# Nanobody variants against the UvrC GIY-YIG domain

The target is the GIY-YIG domain of UvrABC system protein C from Vibrio parahaemolyticus serotype O3:K6.

Target sequence: HQPGVYRMYNADAVVIYVGKAKDLQKRLSSYFRKKVDSEKTRALVSNIAKIDVTVTHTETEALILEHNYIKQYLPKYNV

Starting nanobody, numbered sequentially: QGQLVESGGGLVQPGGSLRLSCADAGDNTIYVYMAWYRQAPGKERELVARIDLGENTDYADFVKGRFTISRDNAKSTLYLQMNSLKPEDTAMYYCARLLRRDSSSGYWGQGTRVTVSA

Computed backbone of the complex, before any changes:
Amino acid sequence: HQPGVYRMYNADAVVIYVGKAKDLQKRLSSYFRKKVDSEKTRALVSNIAKIDVTVTHTETEALILEHNYIKQYLPKYNV
Amino acid sequence: QGQLVESGGGLVQPGGSLRLSCADAGDNTIYVYMAWYRQAPGKERELVARIDLGENTDYADFVKGRFTISRDNAKSTLYLQMNSLKPEDTAMYYCARLLRRDSSSGYWGQGTRVTVSA
Repeated sequence: HQPGVYRMYNADAVVIYVGKAKDLQKRLSSYFRKKVDSEKTRALVSNIAKIDVTVTHTETEALILEHNYIKQYLPKYNV
Repeated sequence: QGQLVESGGGLVQPGGSLRLSCADAGDNTIYVYMAWYRQAPGKERELVARIDLGENTDYADFVKGRFTISRDNAKSTLYLQMNSLKPEDTAMYYCARLLRRDSSSGYWGQGTRVTVSA
């Protein structure tokens, strides 16, 4: 039950999504449930090969780190 | 990056059981798809079972409920519980990290030998 940020990579090692969560394990496993709510989420999930996780001490640190990663990588699936 | 290390193989009589383990000397990297493959002498490597991060599983037809794949993400470990073993299950068993759900391409361990004979 650790807060943090995750970077999702496709099979070519490109970061395609960055997110944050209060509980990293719960959030990451939820992406792979059998029923997916949106076409965009389904497209994202079909392209994920691996995920790097960074545990943070607080949710505020996670928010800042998420913002910095989005700015750095400009991931395809982040708005 | 850690290397995949399989263990738990050995010699067993027909009808017996083995539990294979695969350790990933982990960092903070989580692979979405992991699998067990096997290769008998003179045969092509074949998928035994696959599991994703949400614990959705796929099994080869020959498994027929005899084997169970599982993963422990906290320990970065993949398992294969093999029950009701038959002589045709004799093979080298490999743990794999797969880059795509439906691809045989991936990163493999050294394997652990399973021998089923009277």

The structures here are modelled, so every binding effect is a prediction and not a measurement.

## CDR1 and CDR3

The first mutant combines V32->P and Y33->I in CDR1 and is predicted to bind better than the start, becoming the incumbent. Proline keeps valine's contacts with target F32, I48, A49 and I51, but the backbone hydrogen bond to A49 goes. Binder Y33 only grazes the target, and I33 makes no lasting contact. Binder N28 also settles against target V53. Proline may stiffen the loop in a useful shape, though this pair does not separate the two replacements.

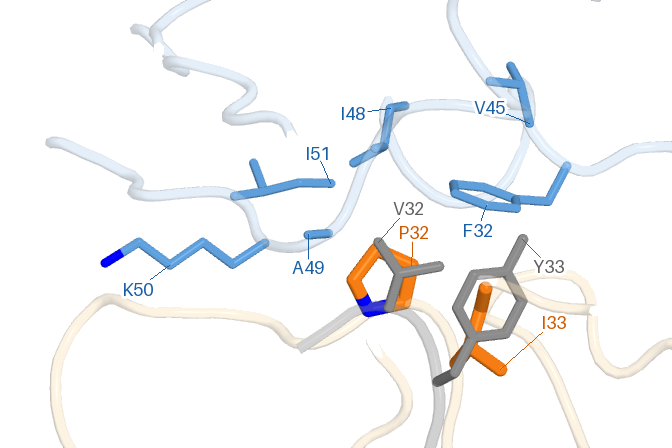
V32->P and Y33->I near target F32, V45, I48, A49 and I51, with old side chains gray, new ones orange and target residues blue. Throughout, dashed lines are the polar contacts of just the one model drawn; the text follows the consensus of the predictions, so the two can differ.

With Y31->W in CDR1 plus S104->D and S105->D in CDR3, the modelled interaction gets stronger, and all three carry forward. Tryptophan rests against target K50 as tyrosine does, and binder P32 now reaches that lysine too. Neither CDR3 position holds a contact before or after. A broader ring against the lysine could help, as could the added negative charge acting at a distance.

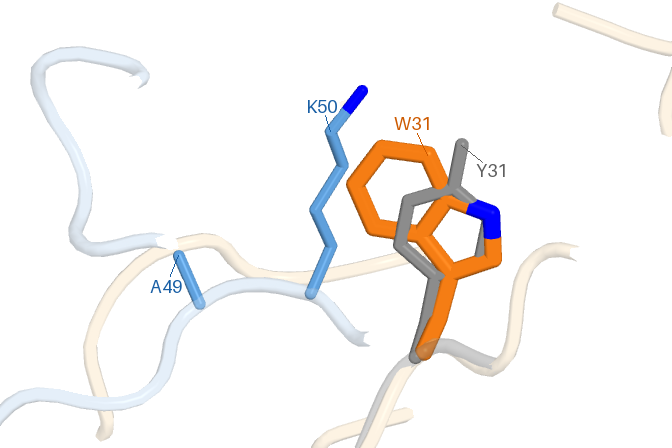
Y31->W beside target A49 and K50.

Pairing P32->V with R100->S gives a mutant predicted to bind far worse than the incumbent. Valine restores the backbone hydrogen bond to target A49, while serine gives up arginine's faint touch on target A11. In CDR2, binder D52 leaves target F32, and binder L53 leaves target L28 and S29. The regained bond apparently cannot offset these losses.

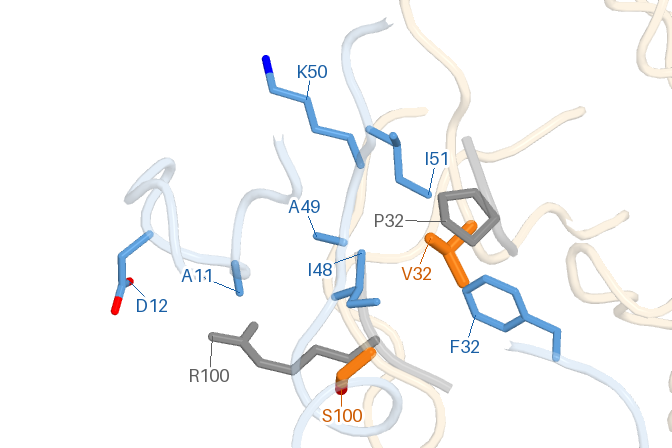
P32->V and R100->S with target A11, F32, A49 and I51.

N28->R together with L98->W makes the modelled interaction much weaker. Binder N28 forms a main-chain hydrogen bond with target V53, whereas arginine merely brushes V53 and I51. Position 98 skims target A49 with either side chain. Binder I30 gains contact with target V53, but binder L53 loses target S29 and binder L99 loses target A49. Disturbed backbone pairing is one plausible cause.

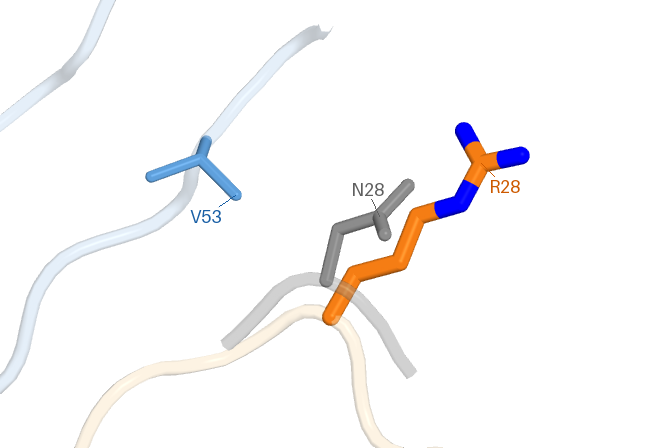
N28->R next to target V53.

## CDR2 and its neighboring loops

The mutant carrying D52->F in CDR2 and L99->W in CDR3 is predicted to bind much worse. Binder D52 lies against target F32, yet phenylalanine finds no stable partner. Binder L99 sits on target A49, while tryptophan only grazes I48 and A49. Both larger side chains make less contact, suggesting that they fit these sites poorly.

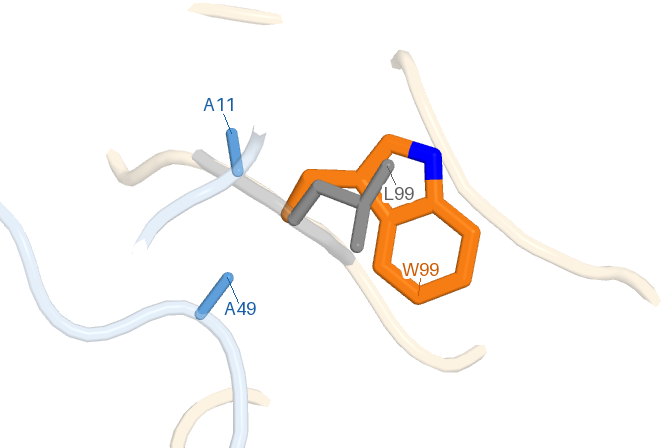
L99->W near target A11 and A49.

For N28->Y, W31->L and L53->V together, the modelled interaction gets far weaker. In the incumbent, these positions supply the backbone bond to target V53, the contact with target K50, and the contacts with target helix residues L28, S29 and F32. The mutant cannot be placed reliably on the target, so there are no new contacts to explain the loss.

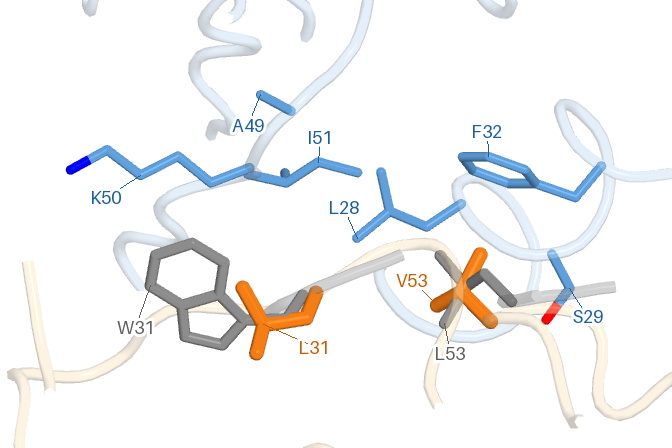
L53->V and W31->L with target L28, S29, F32 and K50.

On its own, G54->L in CDR2 is predicted to make the nanobody bind far worse. Glycine lightly touches target S29 and F32, and leucine makes fuller contact with target F32 and R33. However, binder P32 loses target K50 and I51, and binder D52 loses target F32. The added side chain may push the binder out of position, or the turn may need glycine's backbone freedom.

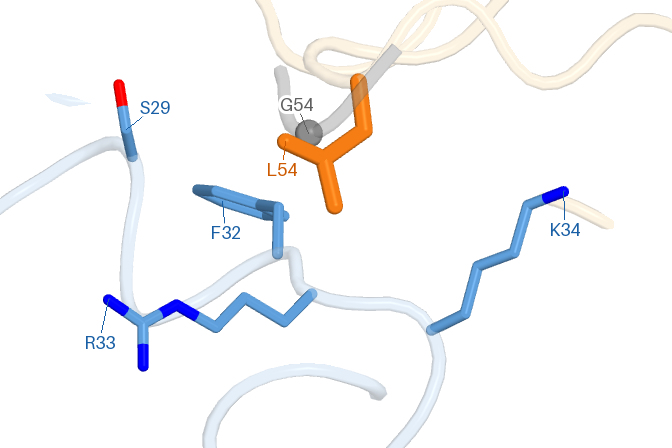
G54->L beside target S29, F32, R33 and K34.

Combining T29->V, I30->A and L98->I leaves the modelled interaction much weaker. Valine stays against target K50 but lacks threonine's hydroxyl, and the hydrogen bond to target D52 disappears. Alanine preserves the backbone bond to target I51, while position 98 loses its light touch on target A49. Binder L53 also leaves target L28 and S29. A new salt bridge from binder R100 to target D12 and contact between binder P32 and target I48 evidently do not compensate.

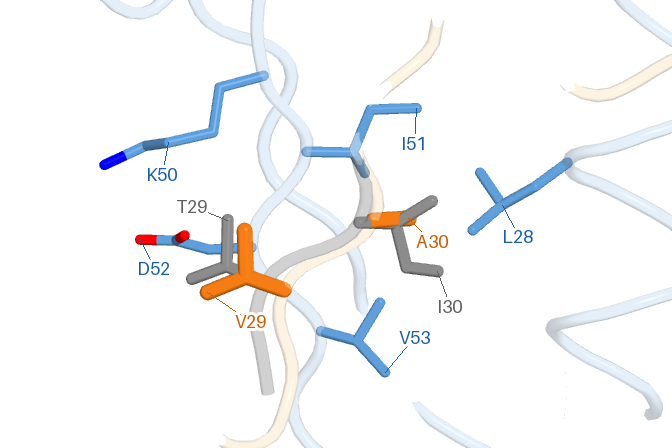
T29->V and I30->A with target K50, I51, D52 and V53.

With P32->W and D52->M, the nanobody is predicted to bind far worse. Both original residues touch target F32, and the proline also meets target A49, K50 and I51. No dependable bound arrangement emerges for the mutant, so crowding around F32 is only a guess.

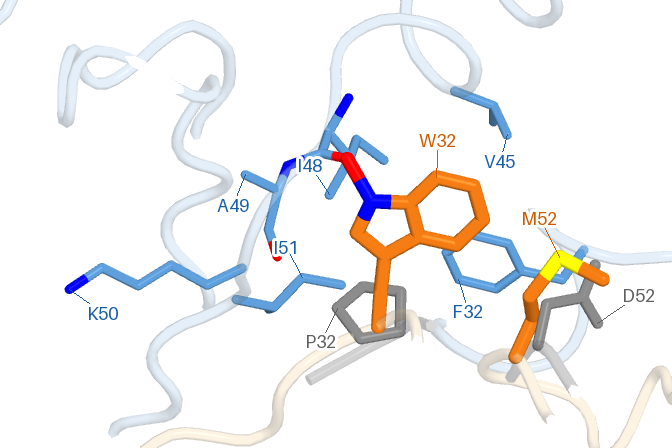
P32->W and D52->M around target F32, A49, K50 and I51.

The replacements N28->F and D52->W make the modelled interaction much weaker. Phenylalanine leans on target V53 without the backbone bond seen with asparagine, and tryptophan loses aspartate's contact with target F32. Contacts appear from binder I30, P32 and N73 to target V53, I48 and Q25, respectively, but seem a poor exchange.

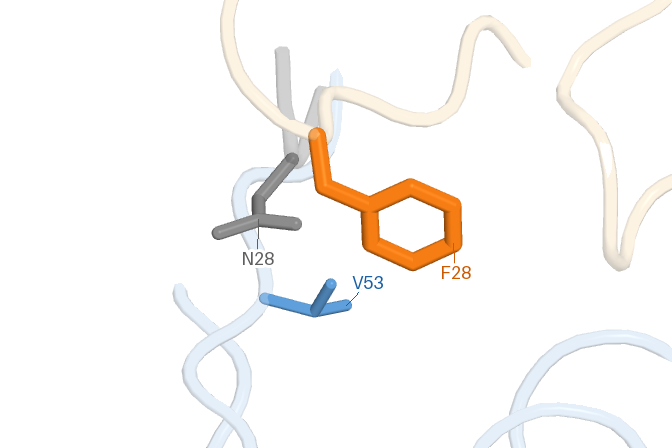
N28->F beside target V53.

A mutant with D52->L, L53->I and L98->W is predicted to bind far worse. In the incumbent, binder D52 and L53 together cover the target helix around F32, while binder L98 skims target A49. The mutant's placement is too uncertain for contacts to explain the outcome.

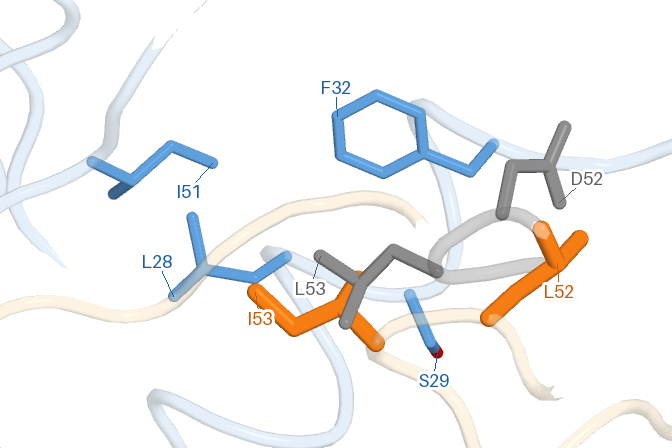
L53->I and D52->L near target L28, S29, F32 and I51.

## CDR1 and the surface around target F32 and I48

The single replacement I33->R makes the modelled interaction stronger, and this mutant becomes the incumbent. Where isoleucine has no persistent contact, arginine hydrogen-bonds to the backbone of target V45 and I48, where a helix gives way to a loop. Such sites often expose carbonyl oxygens, which suit a long side chain tipped with hydrogen-bond donors. These bonds appear to outweigh binder P32's lost contacts with target A49 and K50.

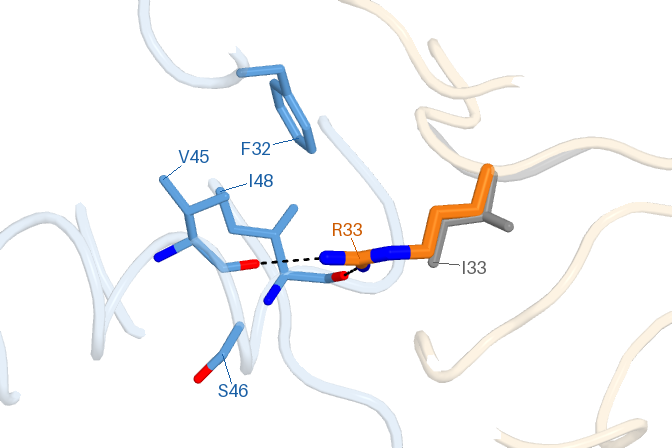
I33->R with target F32, V45, S46 and I48.

After R33->T, the nanobody is predicted to bind worse. The bonds to target V45 and I48 vanish, and binder R100 loses target A11. Threonine can donate a hydrogen bond but is probably too short to reach, so both length and polarity seem to matter here.

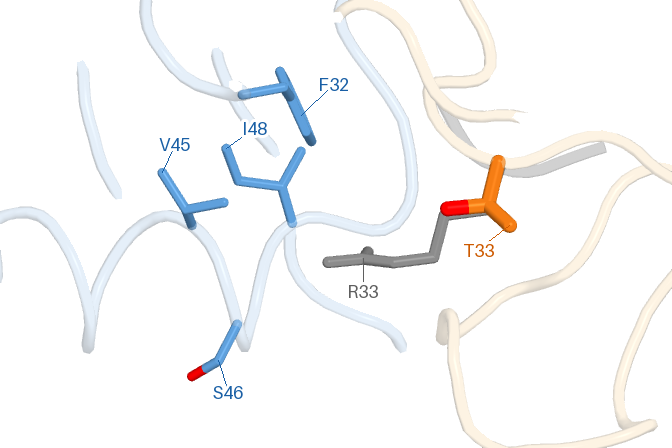
R33->T with target F32, V45, S46 and I48.

T29->H paired with L53->F gives a weaker modelled interaction. Histidine retains threonine's contact with target K50 and its hydrogen bond to target D52, and also rests against that aspartate. Phenylalanine meets target L28, S29 and F32, just as leucine does. The contacts do not explain the decline.

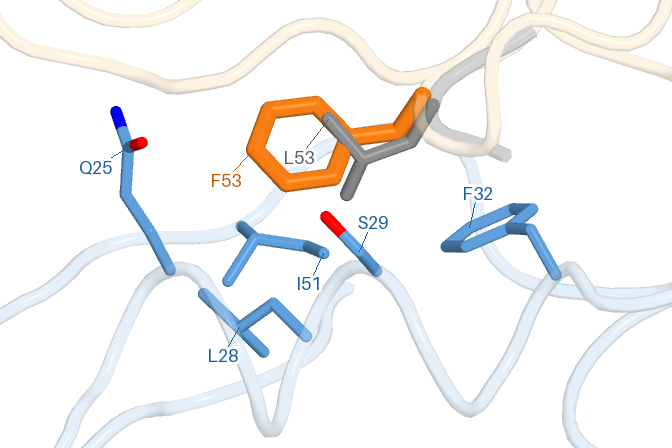
L53->F beside target Q25, L28, S29 and F32.

Made alone, P32->V yields a mutant predicted to bind far worse. Valine keeps proline's contacts with target F32 and I51 and adds I48 and A49, including a backbone bond to A49. Binder L99 also reaches target A11, and binder R100 forms a salt bridge with target D12. Against that, binder N28 stops resting on target V53, binder R33 loses its bond to target V45, and binder D52 leaves target F32. Proline's value therefore seems to lie in positioning other residues.

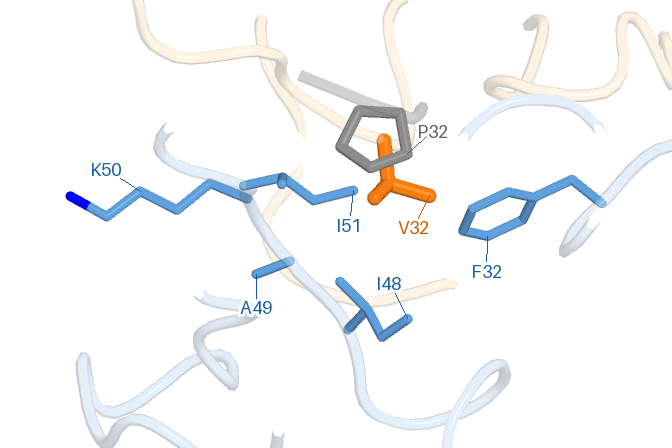
P32->V among target F32, I48, A49, K50 and I51.

With P32->M, the modelled interaction gets much weaker. Methionine touches target F32, I48 and A49 and makes the A49 backbone bond, but gives up I51. The salt bridge from binder R100 to target D12 appears again, while binder R33, D52 and L53 lose target V45, F32 and L28, respectively. A flexible side chain thus fares like a branched one, consistent with a need for proline's backbone constraint.

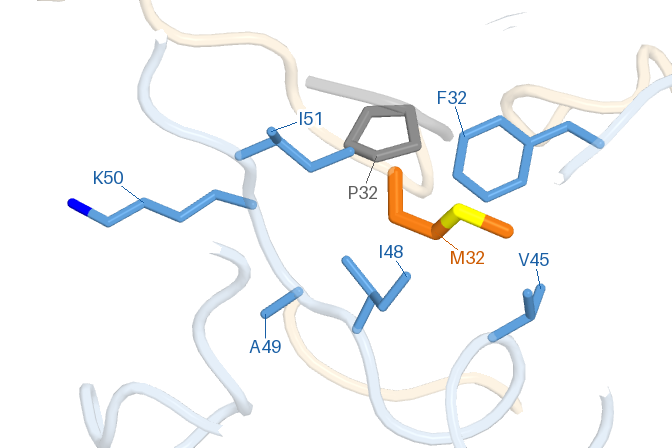
P32->M among target F32, V45, I48, A49 and I51.

P32->V and R100->S, now on the incumbent containing R33, are predicted to make it bind far worse. Valine regains the backbone bond to target A49, and serine drops the contact with target A11. Binder D52, L53 and L99 lose target F32, S29 and A49, respectively. Since valine alone causes a large predicted loss, serine's share is unclear.

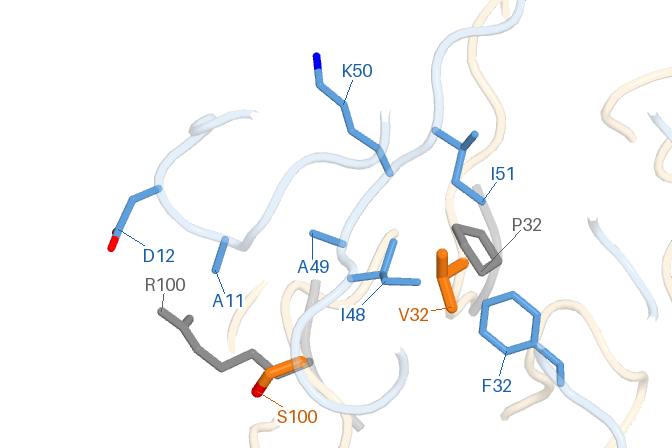
P32->V and R100->S with target A11, D12, F32 and A49.

## The whole interface

The best design carries Y31->W, V32->P, Y33->R (by way of isoleucine), S104->D and S105->D. It is predicted to bind far better than the start, and its interface is modelled with confidence.

Final sequence: QGQLVESGGGLVQPGGSLRLSCADAGDNTIWPRMAWYRQAPGKERELVARIDLGENTDYADFVKGRFTISRDNAKSTLYLQMNSLKPEDTAMYYCARLLRRDSDDGYWGQGTRVTVSA

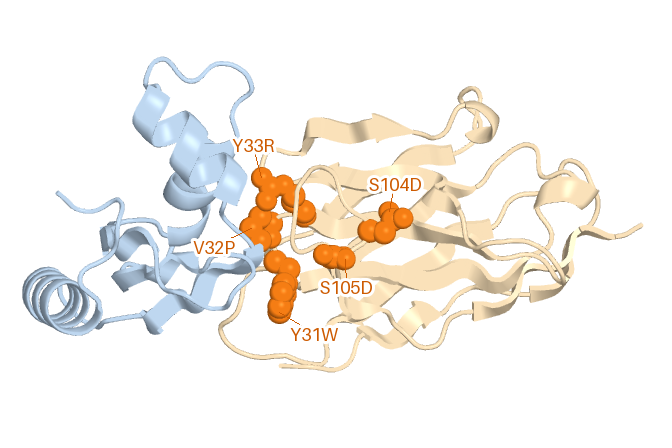
The final complex, with the target pale blue, the binder pale orange and side chains that differ from the start as orange spheres.

The predictions favor a CDR1 that pairs with the target strand, using the backbones of binder N28 and I30 to bond with target V53 and I51. Alongside, binder T29 offers a small polar side chain to target D52, and an aromatic ring at binder position 31 lies on target K50. The clearest preferences are proline at 32, probably for loop shape, and arginine at 33, which reaches the backbone of target V45 and I48. Binder W31, D104 and D105 are supported only as a group.

In CDR2, the favored arrangement puts binder D52 and L53 against the target helix around F32, keeps glycine at 54, and lets binder N56 bond to the backbone of target F32 and touch K34. In CDR3, binder L99 and R100 rest on target A49 and A11.

The predictions argue against valine or methionine at binder position 32, threonine or isoleucine at 33, and leucine at 54. Every mutant with a larger residue at binder position 28 or 52 also fares badly, though always with other replacements present. On this target, an extra local contact tends not to improve predicted binding when it loosens the hold of CDR1 on the strand or CDR2 on the helix.